# Tuning an antibody Fv against a bacterial PqqD family protein

The target was a bacterial PqqD family protein: MVEATDPEKVQLCSRLRHRTVGDEGVLVHLQNGRVLVVNEVANYCVQALDRQPMTVAELADLVAREFAVEAAQARVDVTAFLEQMRAEQAIESVADANDVRS

The starting binder was an antibody Fv: VH: EVQLVESGGGLVQPGGSLRLSCAASGFYIDLGPMHWVRQAPGKGLEWVAYINTNEGSTSYADSVKGRFTISADTSKNTAYLQMNSLRAEDTAVYYCARPLRIIDSGSRYTKFYWGQGTLVTVSS VL: DIQMTQSPSSLSASVGDRVTITCRASQSIYNNLAWYQQKPGKAPKLLIYSASTLQSGVPSRFSGSRSGTDFTLTISSLQPEDFATYYCQQSYNYRSLTFGQGTKVEIK

Predicted starting complex, target first:
């Protein structure tokens, strides 16, 4: 049985720039000019995605291992973070990125 | 889930060298700090070295400065402790350790994962 | 460096006794203190982090407290499996950890 979160990997959009400031992250989307300030957990997720594409489950597992939080709460927080990032056009699925590269 | 596995320990003569490895799984070694801690037979715990690849920073205990070098290989998700000019007092079980971040607390790094340790014996 | 002065160095107690171990930091470390239990031949096991937060799976007879720079580990009713050496550890300076000297708890 295929779960909604497992097979799809997401990655940062190629036009997104990011910097860590203190414990937080500052994201700049070069294409739409928006600037986002994200908290420590969200910034960690951005750093992880900068390394490689990940599924929701993989990212949630990393958060739970790096931060002293319950696994179920990490899944909720990461899901909400990814929904926000997708709404801001800051992440994309790997399939969408392949379309751009072709 | 999270696993830290030390290796590379063994018997070495004074003045010799060894490289210890700490293979990590379940997290990315370069997204947070790593430590080495040692314990001589019948003695207490002694911190040895710190690395944070993300910040580009390292620190060493005075007892090992100039002789030991901590490093990390992101592609192998492994931290290393290069030990040179070894002395009898370096004989110990060496552990690697990884702190977790604690959200919304004045106590950010008080919880650690530990490996099982690797024994280094420096004996003439 | 932040020095951690742990006392006593050893103690003997009977099953059921209340046991108290203390650590004093040489400067303010706020709640950046952990307590470990170590049995012979084993890696240290985390008991308490952030001075007073009990690690998951650790029996509730263990507790930690802080008063200024003085930290206390309490075992409310000592059990046979609590024979071990206990260490405190500061992480306020996370680039240079320090440990107390250890307290060996022996069961009479």
């Amino acid at each position: 049985m295929v779960e909604a979160t497992d097979p799809e990997k997401v990655q940062l959009c190629s036009r997104l720039r990011h910097r860590t400031v203190g414990d937080e992250g500052v994201l700049v989307h070069l294409q739409n000019g928006r600037v986002l300030v994200v908290n420590e957990v969200a910034n960690y997720c951005v750093q992880a995605l900068d390394r490689q594409p990940m599924t929701v489950a993989e990212l949630a597992d990393l958060v739970a291992r790096e931060f002293a939080v319950e696994a179920a709460q990490a899944r909720v927080d990461v899901t909400a973070f990814l929904e926000q990032m997708r709404a801001e056009q800051a992440i994309e699925s790997v399939a969408d990125a392949n379309d751009v590269r072709s | 889930e999270v696993q830290l596995v030390e290796s590379g320990g063994g018997l070495v003569q004074p003045g010799g060298s060894l490289r210890l490895s700490c293979a990590a799984s379940g997290f990315y070694i370069d997204l947070g700090p790593m430590h080495w801690v040692r314990q001589a037979p019948g003695k207490g715990l002694e911190w040895v070295a710190y690395i944070n690849t993300n910040e580009g920073s390292t620190s060493y205990a005075d007892s090992v400065k100039g002789r030991f070098t901590i490093s990390a290989d992101t592609s192998k998700n492994t931290a290393y402790l290069q030990m040179n000019s070894l002395r009898a007092e370096d004989t110990a079980v060496y552990y690697c350790a990884r702190p977790l971040r604690i959200i919304d607390s004045g106590s950010r790094y008080t919880k650690f994962y530990w490996g099982q340790g690797t024994l280094v014996t420096v004996s003439s | 460096d932040i020095q951690m002065t742990q006392s006593p160095s050893s103690l003997s107690a009977s099953v059921g006794d209340r046991v108290t171990i203390t650590c004093r930091a040489s400067q303010s470390i706020y709640n950046n203190l952990a307590w470990y239990q170590q049995k012979p031949g084993k890696a240290p096991k985390l008991l308490i982090y952030s001075a007073s937060t009990l690690q998951s799976g650790v029996p509730s007879r263990f507790s930690g407290s802080r008063s200024g720079t003085d930290f206390t580990l309490t075992i409310s009713s000592l059990q046979p499996e609590d024979f071990a050496t206990y260490y405190c550890q500061q992480s306020y300076n996370y680039r240079s950890l320090t440990f107390g000297q250890g307290t060996k708890v022996e069961i009479k």

Numbering is sequential along each chain and follows no antibody scheme. Binder residues are marked VH or VL, and unmarked residues belong to the target.

The site comprised E40, Y44, Q47, A48, R51, L62, R65 and E66 in helices, and D23, Q52, M54, F67 and A68 in loops. The starting Fv met this mix of charged, polar and hydrophobic groups mainly through CDR-H1 and CDR-H3. All structures and outcomes here were predicted computationally, and none was verified by experiment.

## Trial 1: VH F27G

VH F27, in CDR-H1, only grazed L62. Replacing it with glycine caused a large predicted loss relative to the starting design, and no reliable pose emerged. So light a contact does not explain the result, but the ring may have supported the loop's shape.

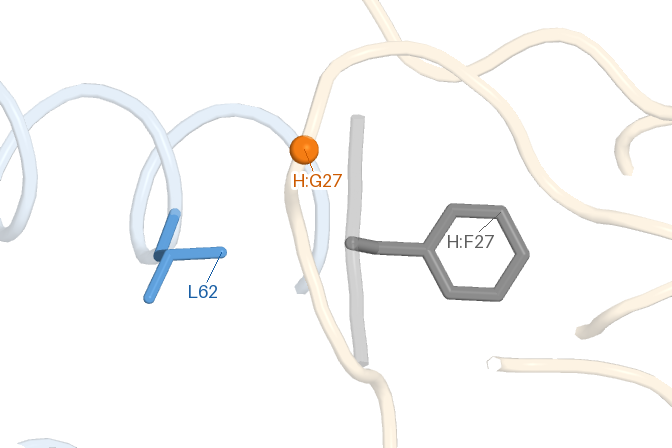
VH F27G near target L62, with the variant laid onto the earlier pose, the old side chain in gray, the new in orange and the target in blue. These views use one predicted model apiece and draw its polar contacts as dashes; the description keeps to bonds found in a majority of the models.

## Trial 2: VH Y28R

VH Y28, also in CDR-H1, lay against R51, M54 and L62 and hydrogen-bonded to Q52. With arginine there, the modelled interface deteriorated sharply, and the Fv could not be placed with confidence. A flexible, positive side chain probably suited neither the hydrophobic patch nor the neighbouring R51.

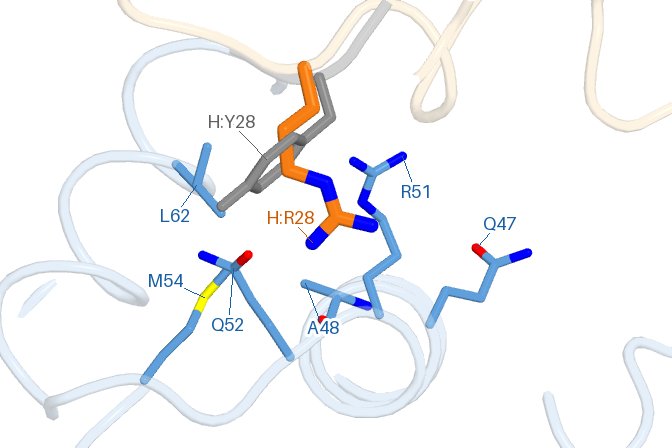
VH Y28R on the earlier pose, with target Q47, A48, R51, Q52, M54 and L62.

## Trial 3: VH Y113F

VH Y113, in CDR-H3, hydrogen-bonded to the backbone of R65. Removing its hydroxyl left the prediction about level, and the starting design was kept. Phenylalanine made no lasting contact, and VH R101 lost a backbone hydrogen bond to A68, so both bonds seemed dispensable in this design.

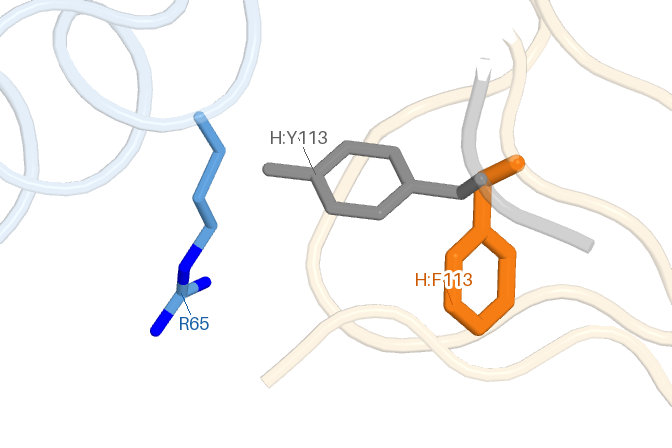
VH Y113F beside target R65.

## Trial 4: VH Y28G

This mutation removed the side chain that touched R51, Q52, M54 and L62. The predicted loss was large, with no dependable pose. Glycine presumably left the patch uncovered and may also have loosened CDR-H1.

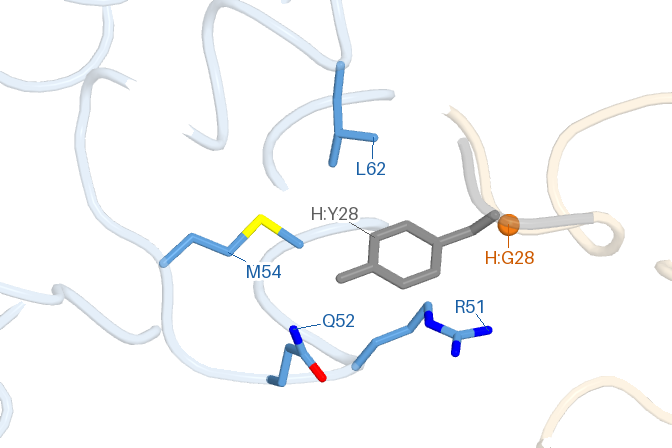
VH Y28G on the earlier pose, with target R51, Q52, M54 and L62.

## Trial 5: VH L31M/R108Y

VH L31 in CDR-H1 rested on Y44, Q47 and A48, while VH R108 in CDR-H3 formed a salt bridge with D23. Changing both brought a steep predicted loss and left the pose uncertain. Tyrosine cannot supply the charge, and methionine is more flexible than leucine, so either could have been responsible.

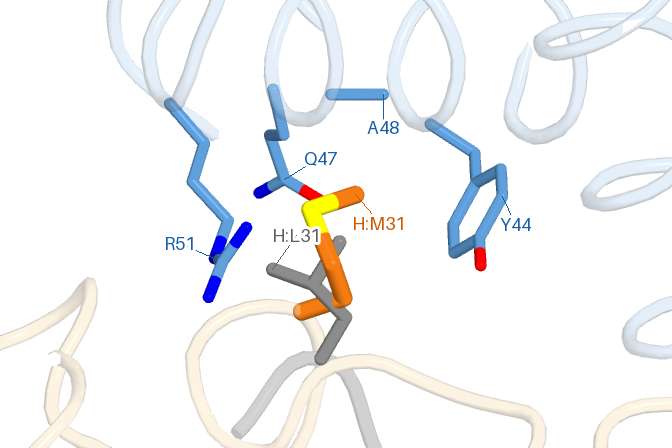
VH L31M with target Y44, Q47, A48 and R51.

## Trial 6: VH G26A

VH G26, in CDR-H1, hydrogen-bonded to R65 through its backbone. Adding a methyl group made little predicted difference and was not carried forward. Alanine kept the bond and leaned on R65, suggesting room for a small side chain but little reward for it.

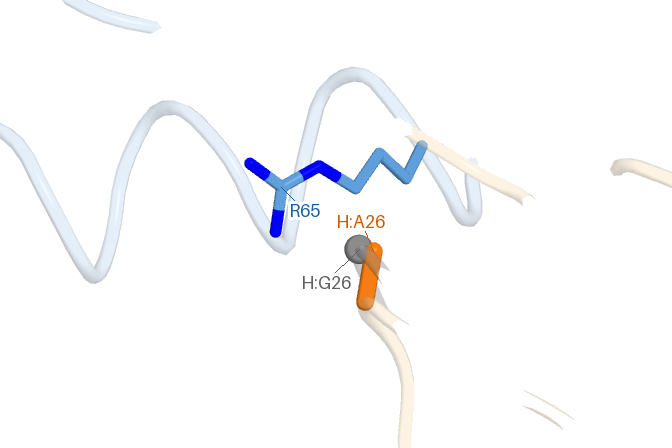
VH G26A beside target R65.

## Trial 7: VH G32P/P99A

VH G32 in CDR-H1 and VH P99 in CDR-H3 each just brushed E66. When one became proline and the other alanine, the modelled interface deteriorated severely, leaving no trustworthy pose. Proline restricts backbone angles, so adding or removing one may have reshaped either loop.

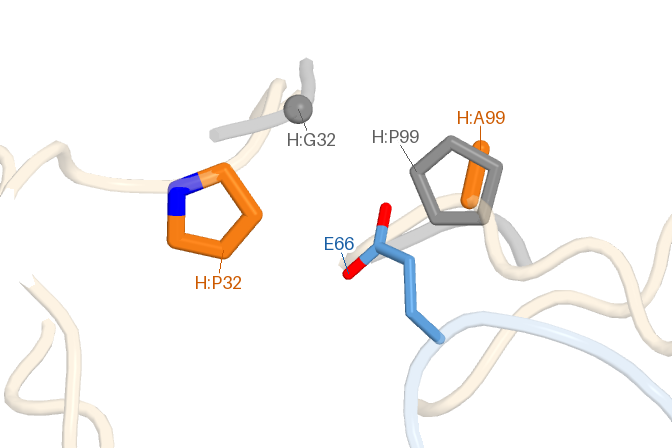
VH G32P/P99A on the earlier pose, with target E66.

## Trial 8: VH R98G

VH R98, at the base of CDR-H3, formed a salt bridge with E66. Glycine produced a large predicted loss, and no convincing complex emerged. The charge pair probably mattered, although the arginine may also have braced the loop.

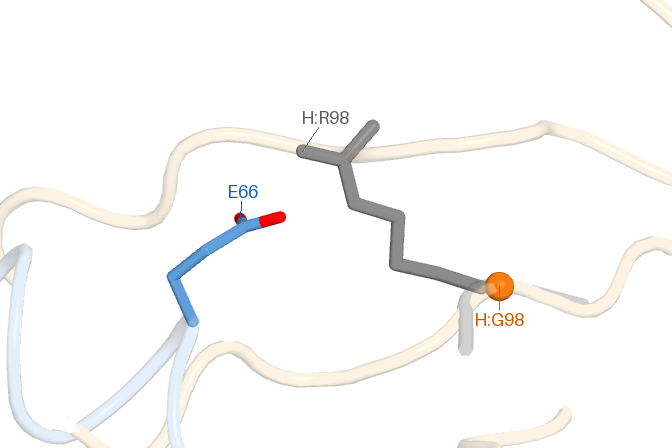
VH R98G on the earlier pose, with target E66.

## Trial 9: VH Y28Q/D30H

VH Y28 touched R51, Q52, M54 and L62, and nearby VH D30 paired with the charge of R51. A large predicted loss followed the double mutation, with no reliable placement of the Fv. An aromatic ring and a negative charge disappeared together, and either absence could account for it.

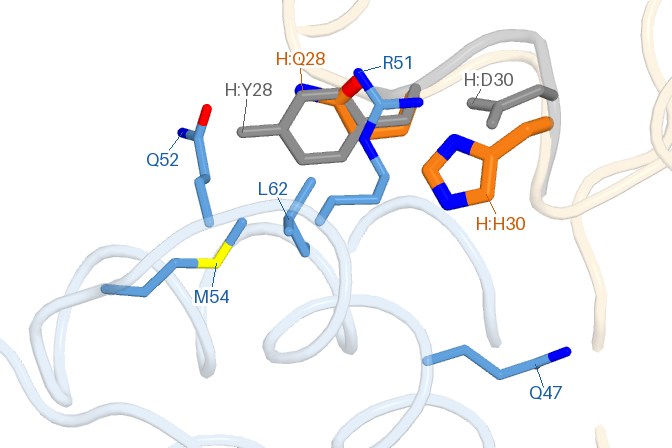
VH Y28Q/D30H on the earlier pose, with target Q47, R51, Q52, M54 and L62.

## Trial 10: VL Y30D

VL Y30, in CDR-L1, had no consistent contact with the target. Aspartate gave a predicted gain, and this variant became the best design so far. The new residue made no lasting contact either, so the contacts do not explain the gain.

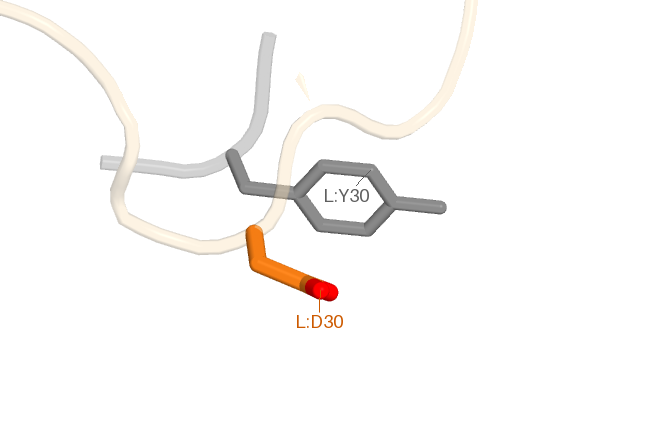
VL Y30D, with no target residue close enough to draw.

## Trial 11: VH S107G

VH S107, in CDR-H3, had no regular partner on the target. Glycine left the prediction roughly level with the best design so far and was not retained. Elsewhere, VH L100 met A68, and VH R101 regained packing and a salt bridge with E66, as in the starting design. Meanwhile, VH F27 lost its packing against E66, VH I103 left V41, and VH R101 lost its backbone bond to A68. These shifts may have cancelled out.

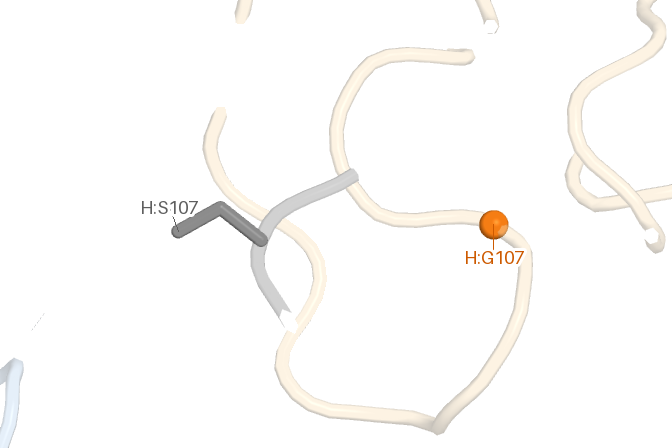
VH S107G, with the old binder laid onto the new pose and no target residue near enough to draw.

## Trial 12: VH Y28F

VH Y28 held its ring against R51, M54 and L62 and hydrogen-bonded to Q52. Without the hydroxyl, the modelled interface improved, and the mutation joined VL Y30D in the best design so far. Phenylalanine nestled against A48, R51, Q52 and L62. Given the earlier substitutions, the patch seemed to favor the aromatic ring itself, and the hydrogen bond may not have repaid the cost of taking a hydroxyl out of water.

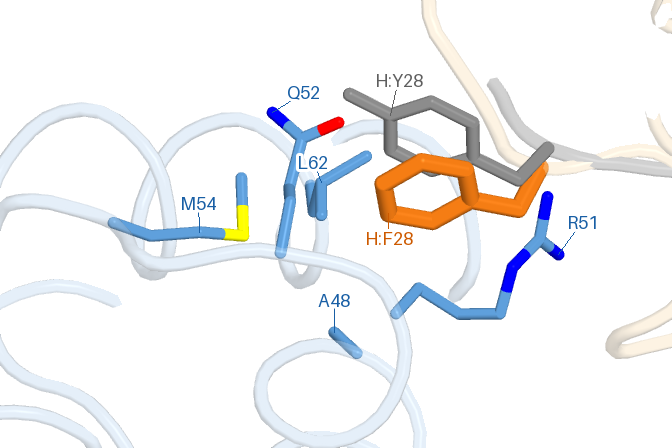
VH Y28F among target A48, R51, Q52, M54 and L62.

## Trial 13: VH Y113F

In the best design so far, VH Y113 both hydrogen-bonded to the R65 backbone and lay against that residue. Phenylalanine this time caused a predicted loss and was dropped. It again made no lasting contact. Unlike in trial 3, there was packing to lose as well as a bond, which may explain why the same mutation fared differently.

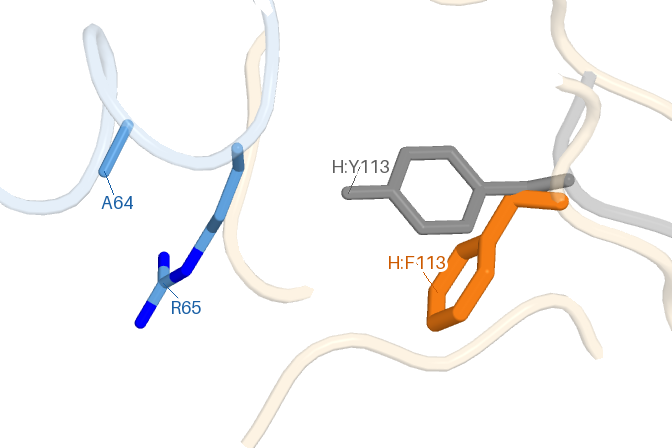
VH Y113F with target A64 and R65.

## Trial 14: VH L100I/K111R

In CDR-H3, VH L100 rested on R65 and E66, while VH K111 only skimmed A68. The pair of mutations yielded a predicted gain, and both were carried forward. Isoleucine sat against F67 and A68, whereas arginine still scarcely reached A68. A better hydrophobic match for isoleucine is plausible, but neither mutation was tested alone.

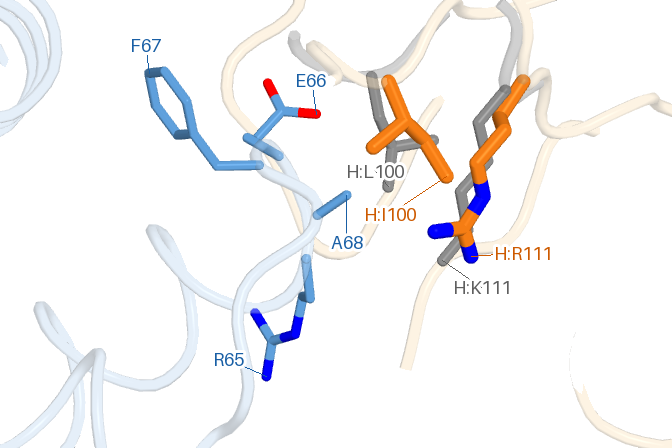
VH L100I/K111R with target R65, E66, F67 and A68.

## Trial 15: VH F27Y

VH F27 by now lay against E66. Adding a hydroxyl caused a large predicted loss, and tyrosine kept only a faint contact with E66. VH R101 gained packing and a salt bridge there, evidently without compensating. Together with the glycine result, this suggested a snug position needing a ring without a polar tip.

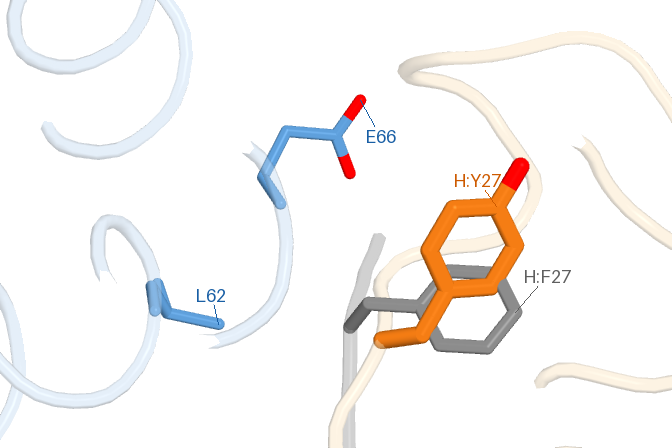
VH F27Y with target L62 and E66.

## Trial 16: VH L31F

VH L31 fitted against Y44, Q47 and A48. With phenylalanine, the modelled interface deteriorated greatly, although the ring kept those partners and also reached R51. The contacts alone do not explain this; perhaps the extra bulk strained the fit against the helix.

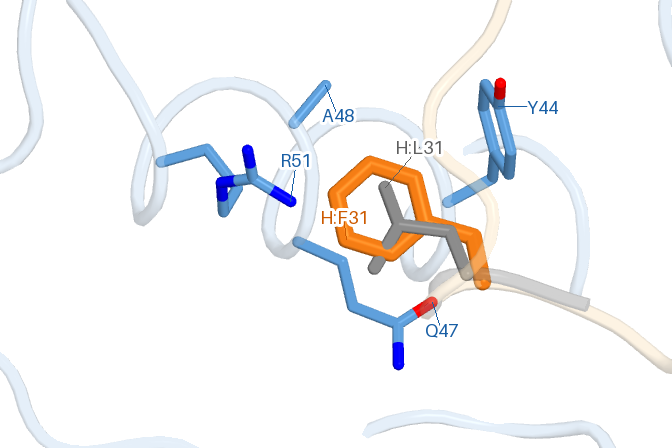
VH L31F with target Y44, Q47, A48 and R51.

## Trial 17: VH R101N

VH R101, in CDR-H3, formed a salt bridge with E40, lay against F67 and made backbone-to-backbone hydrogen bonds with E66 and A68. Asparagine led to a large predicted loss. The E66 bond and F67 contact survived, but the links to E40 and A68 did not. Arginine's length and charge were probably needed to engage E40.

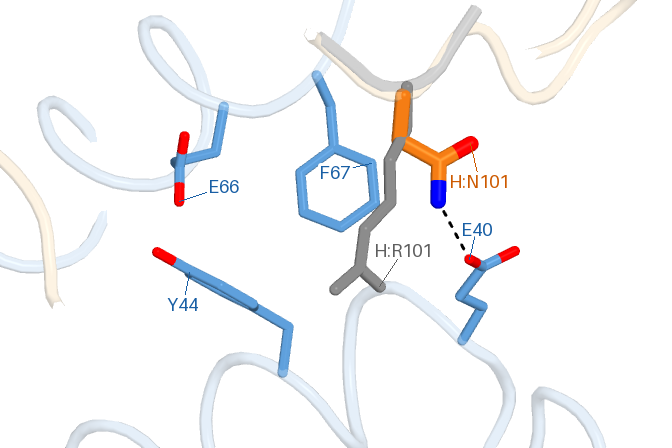
VH R101N with target E40, Y44, E66 and F67.

## Trial 18: VH F28I/L31F

VH F28 covered A48, R51, Q52, M54 and L62, next to VH L31 on Y44, Q47 and A48. Mutating both gave a large predicted loss and no credible pose. Since VH L31F had been very damaging alone, the effect of isoleucine could not be separated.

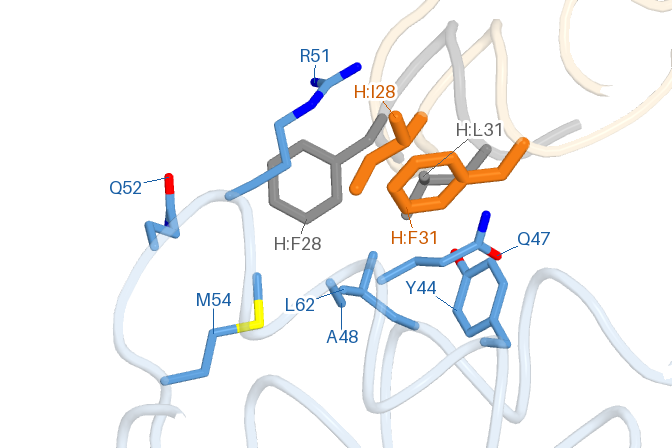
VH F28I/L31F with target Y44, Q47, A48, R51, Q52, M54 and L62.

## The final design

The overall best design came from trial 14 and carried VH Y28F/L100I/K111R and VL Y30D. It showed a large predicted gain over the start, although its interface was modelled with only moderate confidence.

Its sequence was: VH: EVQLVESGGGLVQPGGSLRLSCAASGFFIDLGPMHWVRQAPGKGLEWVAYINTNEGSTSYADSVKGRFTISADTSKNTAYLQMNSLRAEDTAVYYCARPIRIIDSGSRYTRFYWGQGTLVTVSS VL: DIQMTQSPSSLSASVGDRVTITCRASQSIDNNLAWYQQKPGKAPKLLIYSASTLQSGVPSRFSGSRSGTDFTLTISSLQPEDFATYYCQQSYNYRSLTFGQGTKVEIK

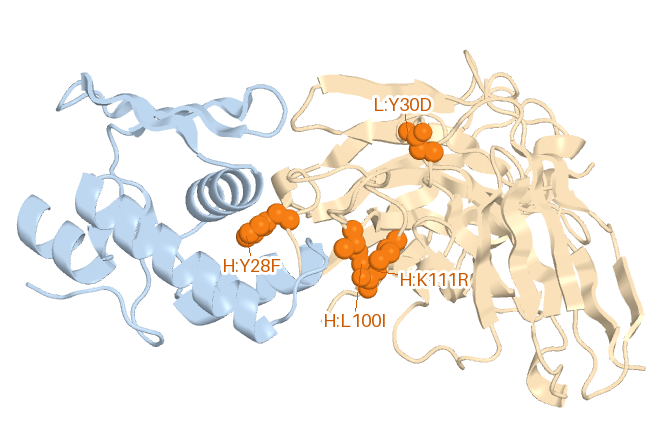
The whole final complex, with the target pale blue, the binder pale orange and side chains that differ from the start as orange spheres.

## What this target wants from a binder

In CDR-H1, the predictions favor closely fitted hydrophobic side chains: phenylalanine at VH 27, phenylalanine at VH 28 against the patch around A48, M54 and L62, and leucine at VH 31 beside Y44. In CDR-H3, they favor arginine at VH 98 for E66, arginine at VH 101 for E40 and, in the later design, tyrosine at VH 113 for R65. They also favor VH I100 with VH R111, tested only as a pair, and VL D30, for reasons the contacts did not reveal.

The final model also paired VH D30 with R51, and VH R108 with D23 and E40. Both charges seem worth keeping, though neither was mutated alone.

The predictions argue against glycine at VH 27, 28 or 98, a hydroxyl on the VH 27 ring, arginine at VH 28, a bulky ring at VH 31, a short neutral residue at VH 101, and the combined backbone changes at VH 32 and 99. Added contacts did not reliably bring a predicted gain; the shape and chemistry of each side chain appeared to matter more.